# Reading a Helical Minibinder Against a DUF4286 Family Protein

The target is a bacterial DUF4286 family protein.

Target sequence: MAKYAFIVLTNPVEGKESEYNDWYNRQHIPDVLNVPGFVSAQRFRLADTQMNRDENRAHKYLAIYEIETDDLAGTLKELRARAGTAEIVPSDAIDMKKVATHIFTPVAEKVLASAVSRPRRVA

Starting binder, a 67-residue minibinder: MSPWDAFKKRTEEIVAENPGLSEKELVKLAKEILENDPEFAPHFDTFAFQLLAIVKKQKEKLRKANQ

Everything said here about structure or success is a model's prediction; none of it has been measured in an experiment.

## 1. L52->K/A53->K

Two neighbors in the binder's helix 3 both become lysine. Can this stretch of the helix carry two positive charges? The calculation strongly disfavors the mutant, so the starting design remains the best design so far.

In that design, L52 packs against T85, A86 and P90 of the target, and its backbone hydrogen-bonds with the backbone of G84. A53 rests on P90. With the lysines in place, the model can no longer settle on a reliable bound arrangement. A likely reason is that charged side chains are poor partners for a largely nonpolar patch.

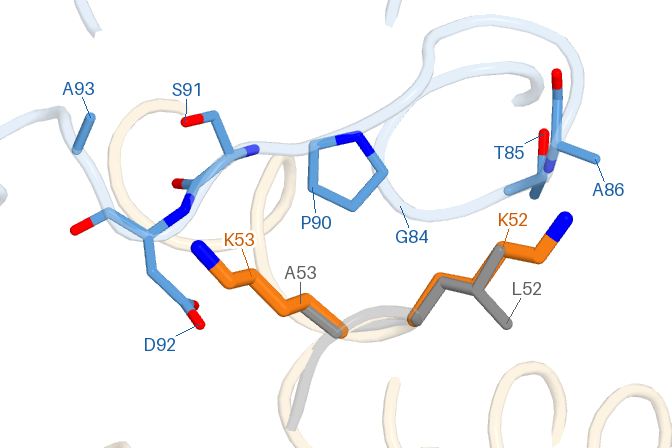
Close-up of L52->K/A53->K near target residues T85, A86 and P90, with the old side chains gray, the new ones orange and the target's residues blue; the mutant is laid onto the earlier pose. Each close-up shows one of several predicted models, with close polar atoms joined by dashes; the description keeps to bonds found in a majority of the models.

## 2. F49->M/L52->Q

Still in helix 3, what if F49 becomes methionine while L52 becomes glutamine? This mutant also ranks far worse, and the best design so far does not change.

F49 fills a pocket lined by the target's H28, L79, A83 and I88, while L52 covers T85, A86 and P90. After the change, neither residue has a dependable predicted position against the target. Glutamine is polar where leucine was greasy, which probably hurts, but the two mutations came together and their shares cannot be separated.

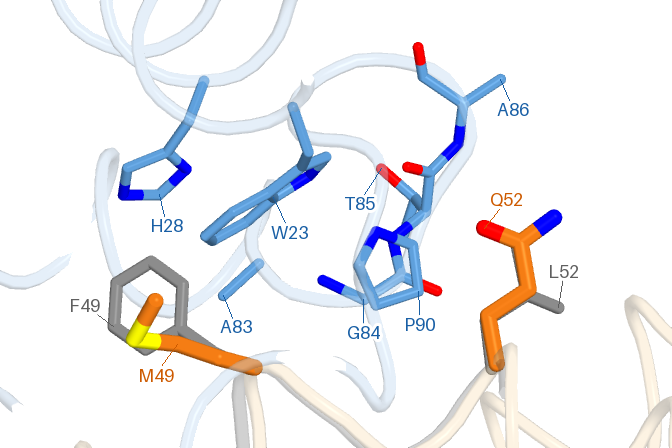
Close-up of F49->M/L52->Q, with target residues H28, A83, T85, A86 and P90 among those drawn.

## 3. S2->T/D45->E/F47->M/F49->L

Here are four milder-looking swaps: S2->T in the loop before helix 1, and D45->E, F47->M and F49->L in helix 3. Do near relatives do the same job? By the calculation they do not: the mutant ranks far worse and is dropped.

Before the change, S2 only just reaches the target's K97, D45 forms a salt bridge with R80, F47 packs on M96, and F49 sits among H28, L79, A83 and I88. Afterwards the predicted binding pose is lost. D45->E keeps its negative charge, so charge alone cannot explain the result. Losing two aromatic rings at once may contribute.

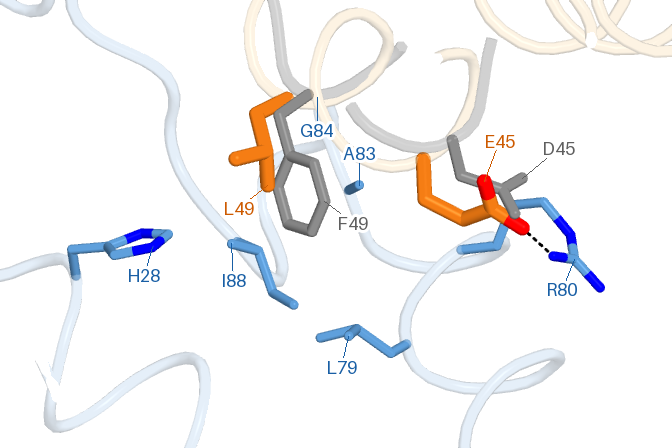
Close-up of F49->L and D45->E beside target residues H28, L79, R80, A83 and I88.

## 4. D45->S/F47->D/A53->V/K57->E

What if four helix 3 positions change together, with D45 losing its charge, F47 gaining one, A53 growing slightly and K57 reversing its sign? The mutant is heavily disfavored, and the starting design still leads.

D45 had paired with R80 and K57 with D92, both through salt bridges, while F47 lay on M96 and A53 on P90. No trustworthy interface is modelled for the replacements. Electrostatics offers a plausible reason: S45 cannot form a salt bridge with R80, and E57 would bring a negative charge toward the negative D92.

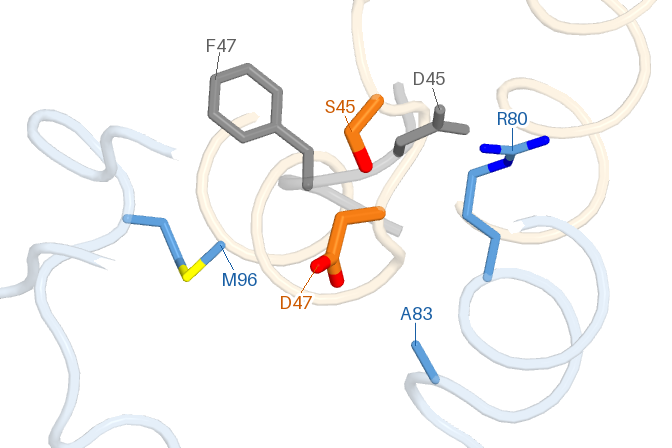
Close-up of D45->S and F47->D near target residues R80, A83 and M96.

## 5. S2->D/D45->A/A48->P/L52->V

Now S2 in the loop becomes aspartate, while helix 3 takes D45->A, A48->P and L52->V. How does the helix cope? Poorly, it seems: the mutant ranks far worse, and nothing is carried forward.

In the best design so far, the backbones of A48 and L52 both hydrogen-bond with the backbone of the target's G84, and D45 holds R80. The model finds no convincing placement once all four mutations are in. Proline is a poor fit in the middle of a helix, so A48->P is a reasonable suspect, though not a proven one.

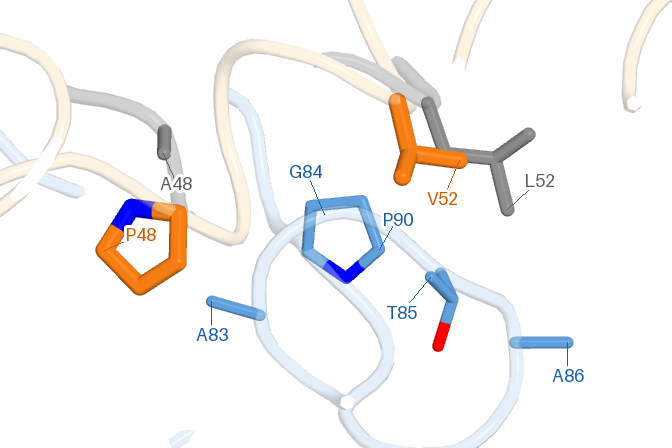
Close-up of L52->V and A48->P around target residues A83, G84, T85, A86 and P90, with the mutant laid onto the earlier pose.

## 6. D5->G/F49->L/Q50->R/L51->Q

This mutant takes D5->G in helix 1 and three consecutive changes in helix 3: F49->L, Q50->R and L51->Q. Is the interface robust enough to absorb them? It ranks far worse, leaving the starting design in front.

D5 had a salt bridge with K97. Q50's side chain hydrogen-bonded to the backbone of S91 and packed on M96, F49 occupied its pocket, and L51 only grazed G84. The bound pose becomes too uncertain to read. Glycine has no charged side chain to offer K97, which is one likely cost among several.

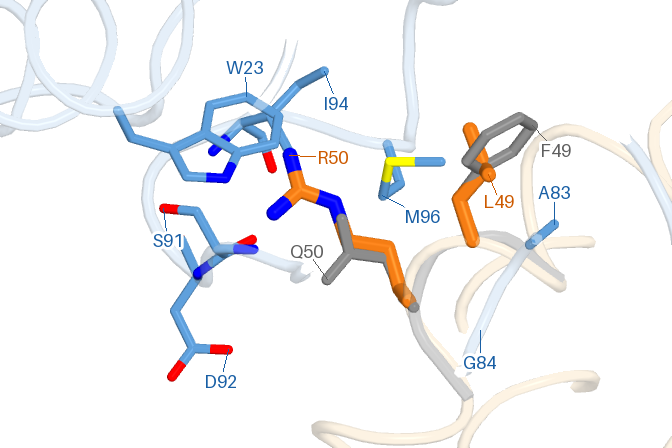
Close-up of F49->L and Q50->R with target residues A83, S91, D92 and M96 among those drawn, the mutant laid onto the earlier pose.

## 7. A48->Q

A single mutation this time: what does a longer, polar side chain do at position 48 of helix 3? The mutant ranks better and becomes the best design so far, so Q48 is carried forward.

A48 had touched the target only through a backbone-to-backbone hydrogen bond with G84. Q48 packs on A83 instead, and the G84 bond no longer appears in the model. Since nothing else changed, the gain belongs to this mutation. The extra reach of glutamine, which adds side-chain contact, is the probable reason.

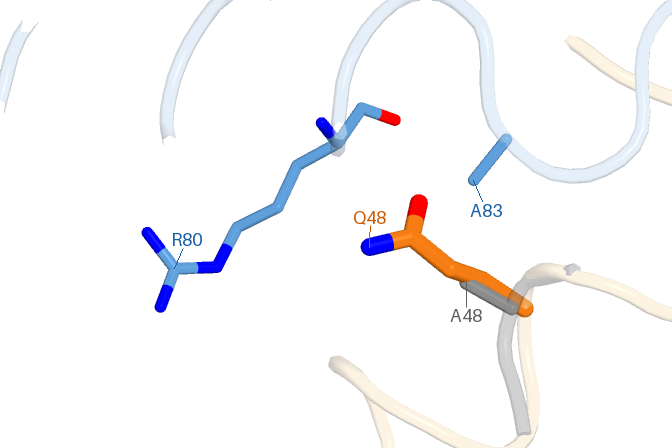
Close-up of A48->Q near target residues R80 and A83.

## 8. W4->N

What if W4 in helix 1 gives way to the much smaller, polar asparagine? The calculation disfavors this strongly, and the Q48 design stays in place.

W4 lies across the target's M96 and K97. With N4 the model loses confidence in the whole binding arrangement. This is a lone mutation, so the predicted damage can be assigned to it. Asparagine lacks the broad aromatic surface that tryptophan offers to M96 and to the long side chain of K97.

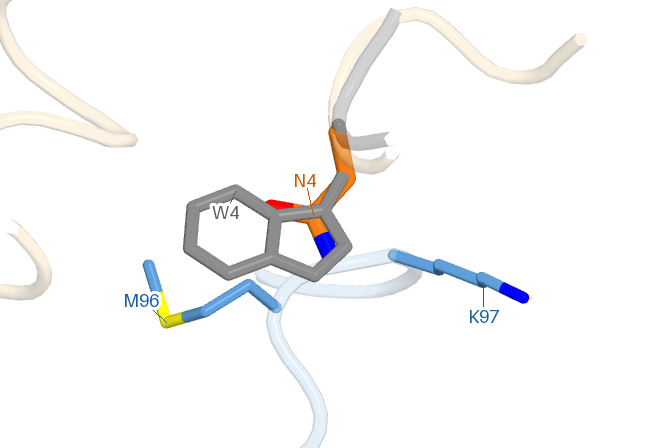
Close-up of W4->N beside target residues M96 and K97, with the mutant laid onto the earlier pose.

## 9. S2->D/A53->L

Position 2 gains a negative charge and position 53, in helix 3, a bulkier greasy side chain. Do these two changes help together? The pair ranks better, and both D2 and L53 join the best design so far.

S2 had scarcely met K97, whereas D2 packs on it. A53 had touched only P90, whereas L53 reaches P90, S91 and D92. The backbone bond between Q48 and G84 also returns, although L52 gives up its contact with P90. Opposite charges at D2 and K97, and more surface at L53, are both plausible reasons, but the pair was not split.

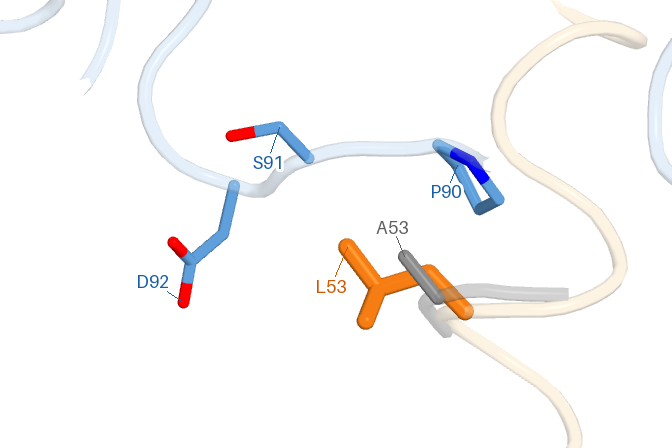
Close-up of A53->L with target residues P90, S91 and D92.

## 10. T46->I

Would a fully nonpolar side chain at position 46 of helix 3 change anything? The calculation is indifferent: the mutant ranks about the same, and T46 stays for now.

T46 packs on the target's V99, and I46 does too. Isoleucine is the greasier match for valine, but the contacts look alike, which agrees with the flat result.

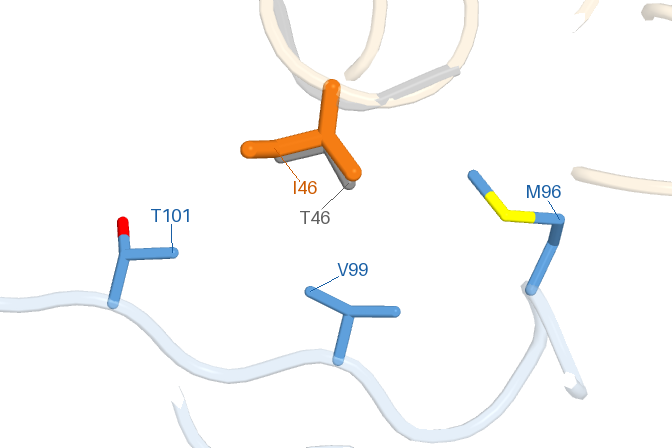
Close-up of T46->I near target residues M96, V99 and T101.

## 11. K31->E/F47->R/Q48->P/L52->F

K31 in helix 2 flips its charge, while helix 3 takes F47->R, Q48->P and L52->F. Can the interface adapt? The mutant ranks far worse and is set aside.

K31's side chain hydrogen-bonds to the backbone of R80, A81 and A83. Q48 and L52 both bond through their backbones to G84, and F47 now only brushes M96. None of this survives in a dependable form. Proline in mid-helix is again a likely problem, with the other three mutations possibly adding to it.

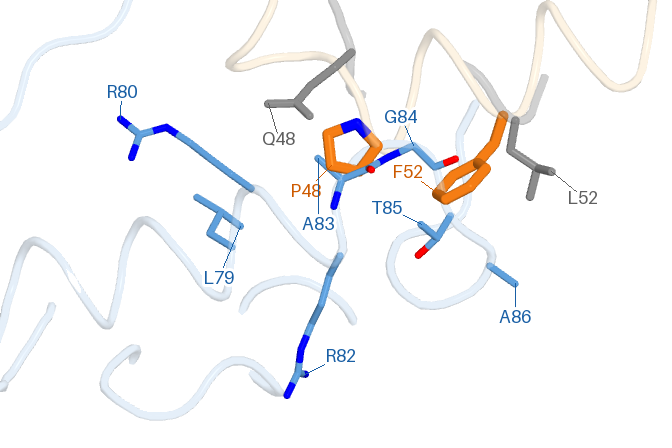
Close-up of L52->F and Q48->P around target residues R80, A83, G84, T85 and A86, with the mutant laid onto the earlier pose.

## 12. D45->Q/Q50->E

What if a charge is removed at one helix 3 position, D45, and added at another, Q50? The mutant ranks worse, though not drastically so, and the best design so far is kept.

Q45 still packs on R80 and even hydrogen-bonds to it. E50 keeps its contact with M96 but loses the side-chain hydrogen bond to the backbone of S91. That lost bond may explain the drop, although the change at position 45 cannot be excluded.

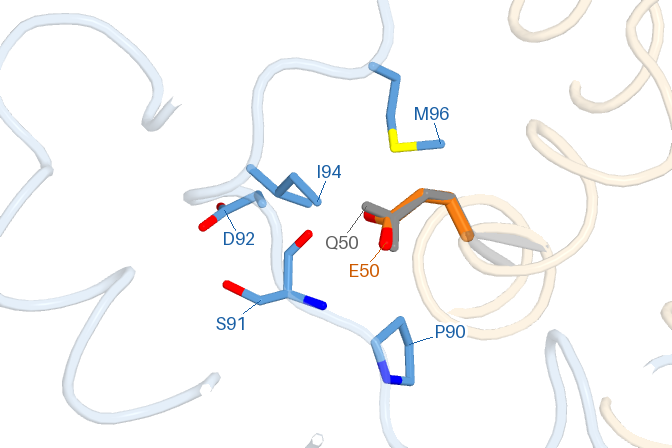
Close-up of Q50->E with target residues S91, D92, I94 and M96 among those drawn.

## 13. D5->E/K31->W/Q48->M/L53->H

This mutant touches all three helices: D5->E in helix 1, K31->W in helix 2, and Q48->M and L53->H in helix 3. Does the interface hold? It is strongly disfavored, and no mutation is carried forward.

The earlier contacts were D5 with K97, K31 with the backbone of R80, A81 and A83, Q48 with A83 and G84, and L53 with P90, S91 and D92. The model cannot place the mutant with confidence. E5 keeps the negative charge, so suspicion falls more naturally on K31->W, where a bulky ring replaces a slender, charged side chain.

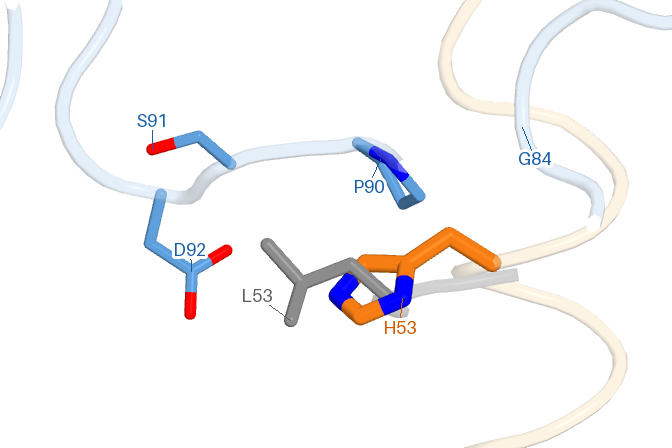
Close-up of L53->H near target residues P90, S91 and D92.

## 14. D45->P/L53->Y

Proline enters helix 3 at position 45, and L53 becomes tyrosine. What does the calculation make of that? The mutant ranks worse, and the best design so far stands.

Y53 still packs on P90 and D92 and adds a hydrogen bond to D92, while L52 regains P90. Yet P45 hardly meets R80, and K57 loses its salt bridge with D92. Proline has no charge to offer R80, so the new bond at Y53 may simply not cover the losses.

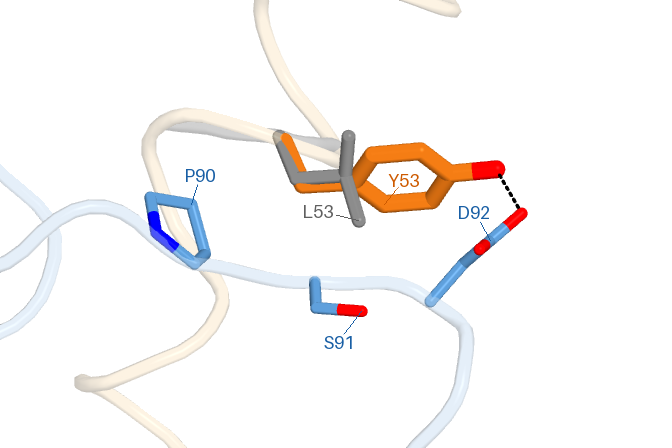
Close-up of L53->Y with target residues P90, S91 and D92.

## 15. K31->A/F47->L/L53->E/K57->R

K31 is cut back to alanine in helix 2, and helix 3 takes F47->L, L53->E and K57->R. How much does this cost? A great deal: the mutant ranks far worse and is discarded.

A31 is too short to repeat K31's hydrogen bonds to the target's backbone, and E53 places a negative charge where L53 had lain close to D92. R57 keeps its positive charge, so it looks less suspect. With no dependable pose, these remain guesses about a group of four.

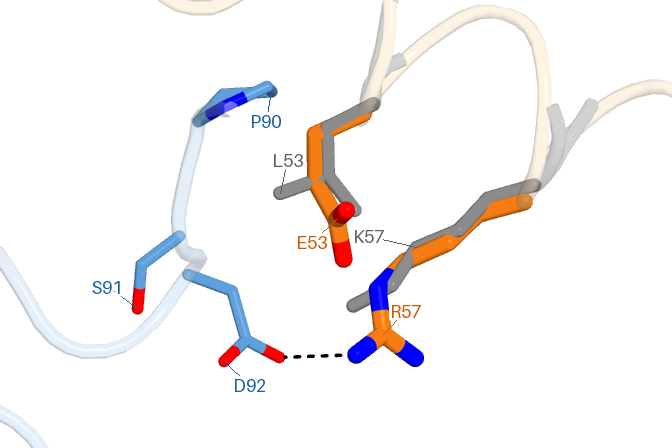
Close-up of L53->E and K57->R with target residues P90, S91 and D92.

## 16. I33->L/A41->R/T46->I/L51->F

Here I33->L in helix 2 and A41->R in a loop join T46->I and L51->F in helix 3. What do four changes do together? The mutant ranks better, and all four enter the best design so far.

Positions 33 and 41 have no lasting contact with the target before or after. I46 packs on V99 just as T46 did, and that mutation alone had made little difference. F51 packs on G84, which L51 had merely grazed. The larger aromatic surface at 51 is the clearest visible gain, but its share was not isolated.

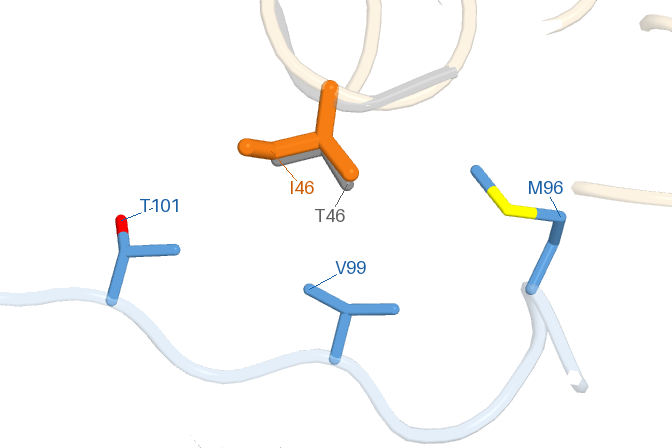
Close-up of T46->I near target residues M96, V99 and T101.

## 17. F51->K

Now position 51 is changed alone, from phenylalanine to lysine. Is a charge as good as a ring here? The calculation says no by a wide margin, and F51 stays.

K51 does gain something, a side-chain hydrogen bond to the backbone of A83. But F51's packing on G84 goes, and so do all of K31's hydrogen bonds to R80, A81 and A83. The two lysines may be competing for the same piece of target backbone.

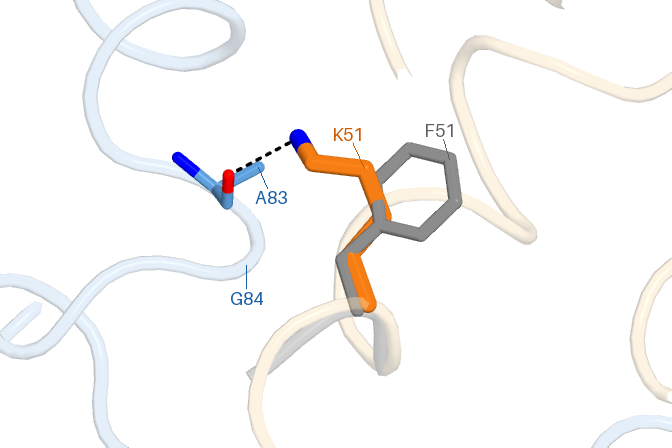
Close-up of F51->K with target residues A83 and G84.

## 18. K31->L/F49->M

What if K31 in helix 2 becomes leucine and F49 in helix 3 becomes methionine? The mutant ranks far worse, so both original residues remain.

L31 has no lasting contact with the target, and M49 keeps only A83 out of the four residues F49 had touched. Q48 shifts as well: its side chain bonds to the backbone of R80, but it loses A83 and G84. Leucine cannot form K31's side-chain hydrogen bonds, and methionine lacks the aromatic ring, so both mutations plausibly contribute.

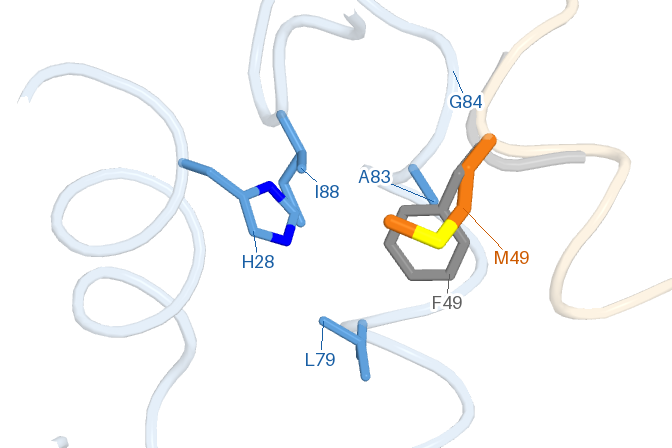
Close-up of F49->M among target residues H28, L79, A83, G84 and I88.

## 19. W4->Y/R41->A/Q48->I/Q50->M

Finally, W4->Y in helix 1 and R41->A in a loop are combined with Q48->I and Q50->M in helix 3. Can greasier side chains replace the glutamines? The mutant is strongly disfavored, and the best design so far is unchanged.

Y4 keeps M96 but loses K97. I48 holds A83 and G84 and adds R80, so its contacts do not account for the fall. M50 still packs on M96 but cannot make Q50's side-chain hydrogen bond to S91. That loss and the smaller ring at position 4 are the likelier reasons.

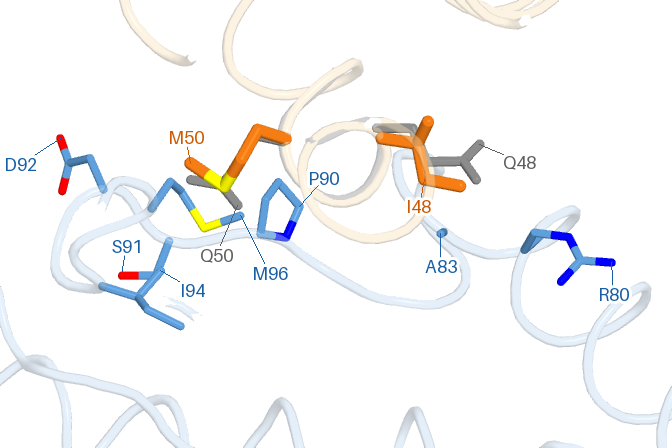
Close-up of Q50->M and Q48->I with target residues R80, A83, S91 and M96 among those drawn.

## The final design

The overall best is the mutant from section 16, which ranks far better than the starting design. It carries S2->D, I33->L, A41->R, T46->I, A48->Q, L51->F and A53->L.

Final sequence: MDPWDAFKKRTEEIVAENPGLSEKELVKLAKELLENDPEFRPHFDIFQFQFLLIVKKQKEKLRKANQ

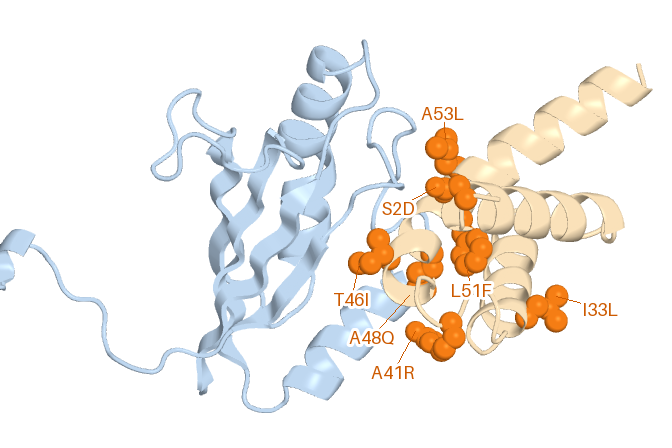
The whole final complex, with the target pale blue, the binder pale orange and the side chains that differ from the start shown as orange spheres.

## What this target wants from a binder

The predictions favor a helix 3 that lies along the target from R80 to V99, supported by helices 1 and 2.

At position 4, they favor a broad aromatic side chain over M96 and K97; asparagine fails there on its own. At 48, glutamine beats alanine in a clean comparison, while proline, methionine and isoleucine appear only in groups that fail. At 51, phenylalanine is clearly preferred to lysine.

Other lessons are less certain, because the mutations came together. Keep phenylalanine at 49 for the pocket around H28, L79, A83 and I88, since every mutant with leucine or methionine there ranks far worse. Keep leucine at 52 near T85 and A86. At 53, leucine is the only replacement seen in an improved design; lysine, glutamate, histidine, valine and tyrosine all sit in mutants that rank lower. Position 46 tolerates threonine or isoleucine.

For polar contacts, keep lysine at 31 to reach the target's backbone, glutamine at 50 for S91, and charges that oppose their partners: negative at 5 for K97 and at 45 for R80, positive at 57 for D92. Matching the charge may not be enough, as mutants containing D5->E, D45->E or K57->R also fail.

Above all, the predictions advise against proline within helix 3, lysines on the greasy patch around P90, and large sets of changes at positions that already hold the target.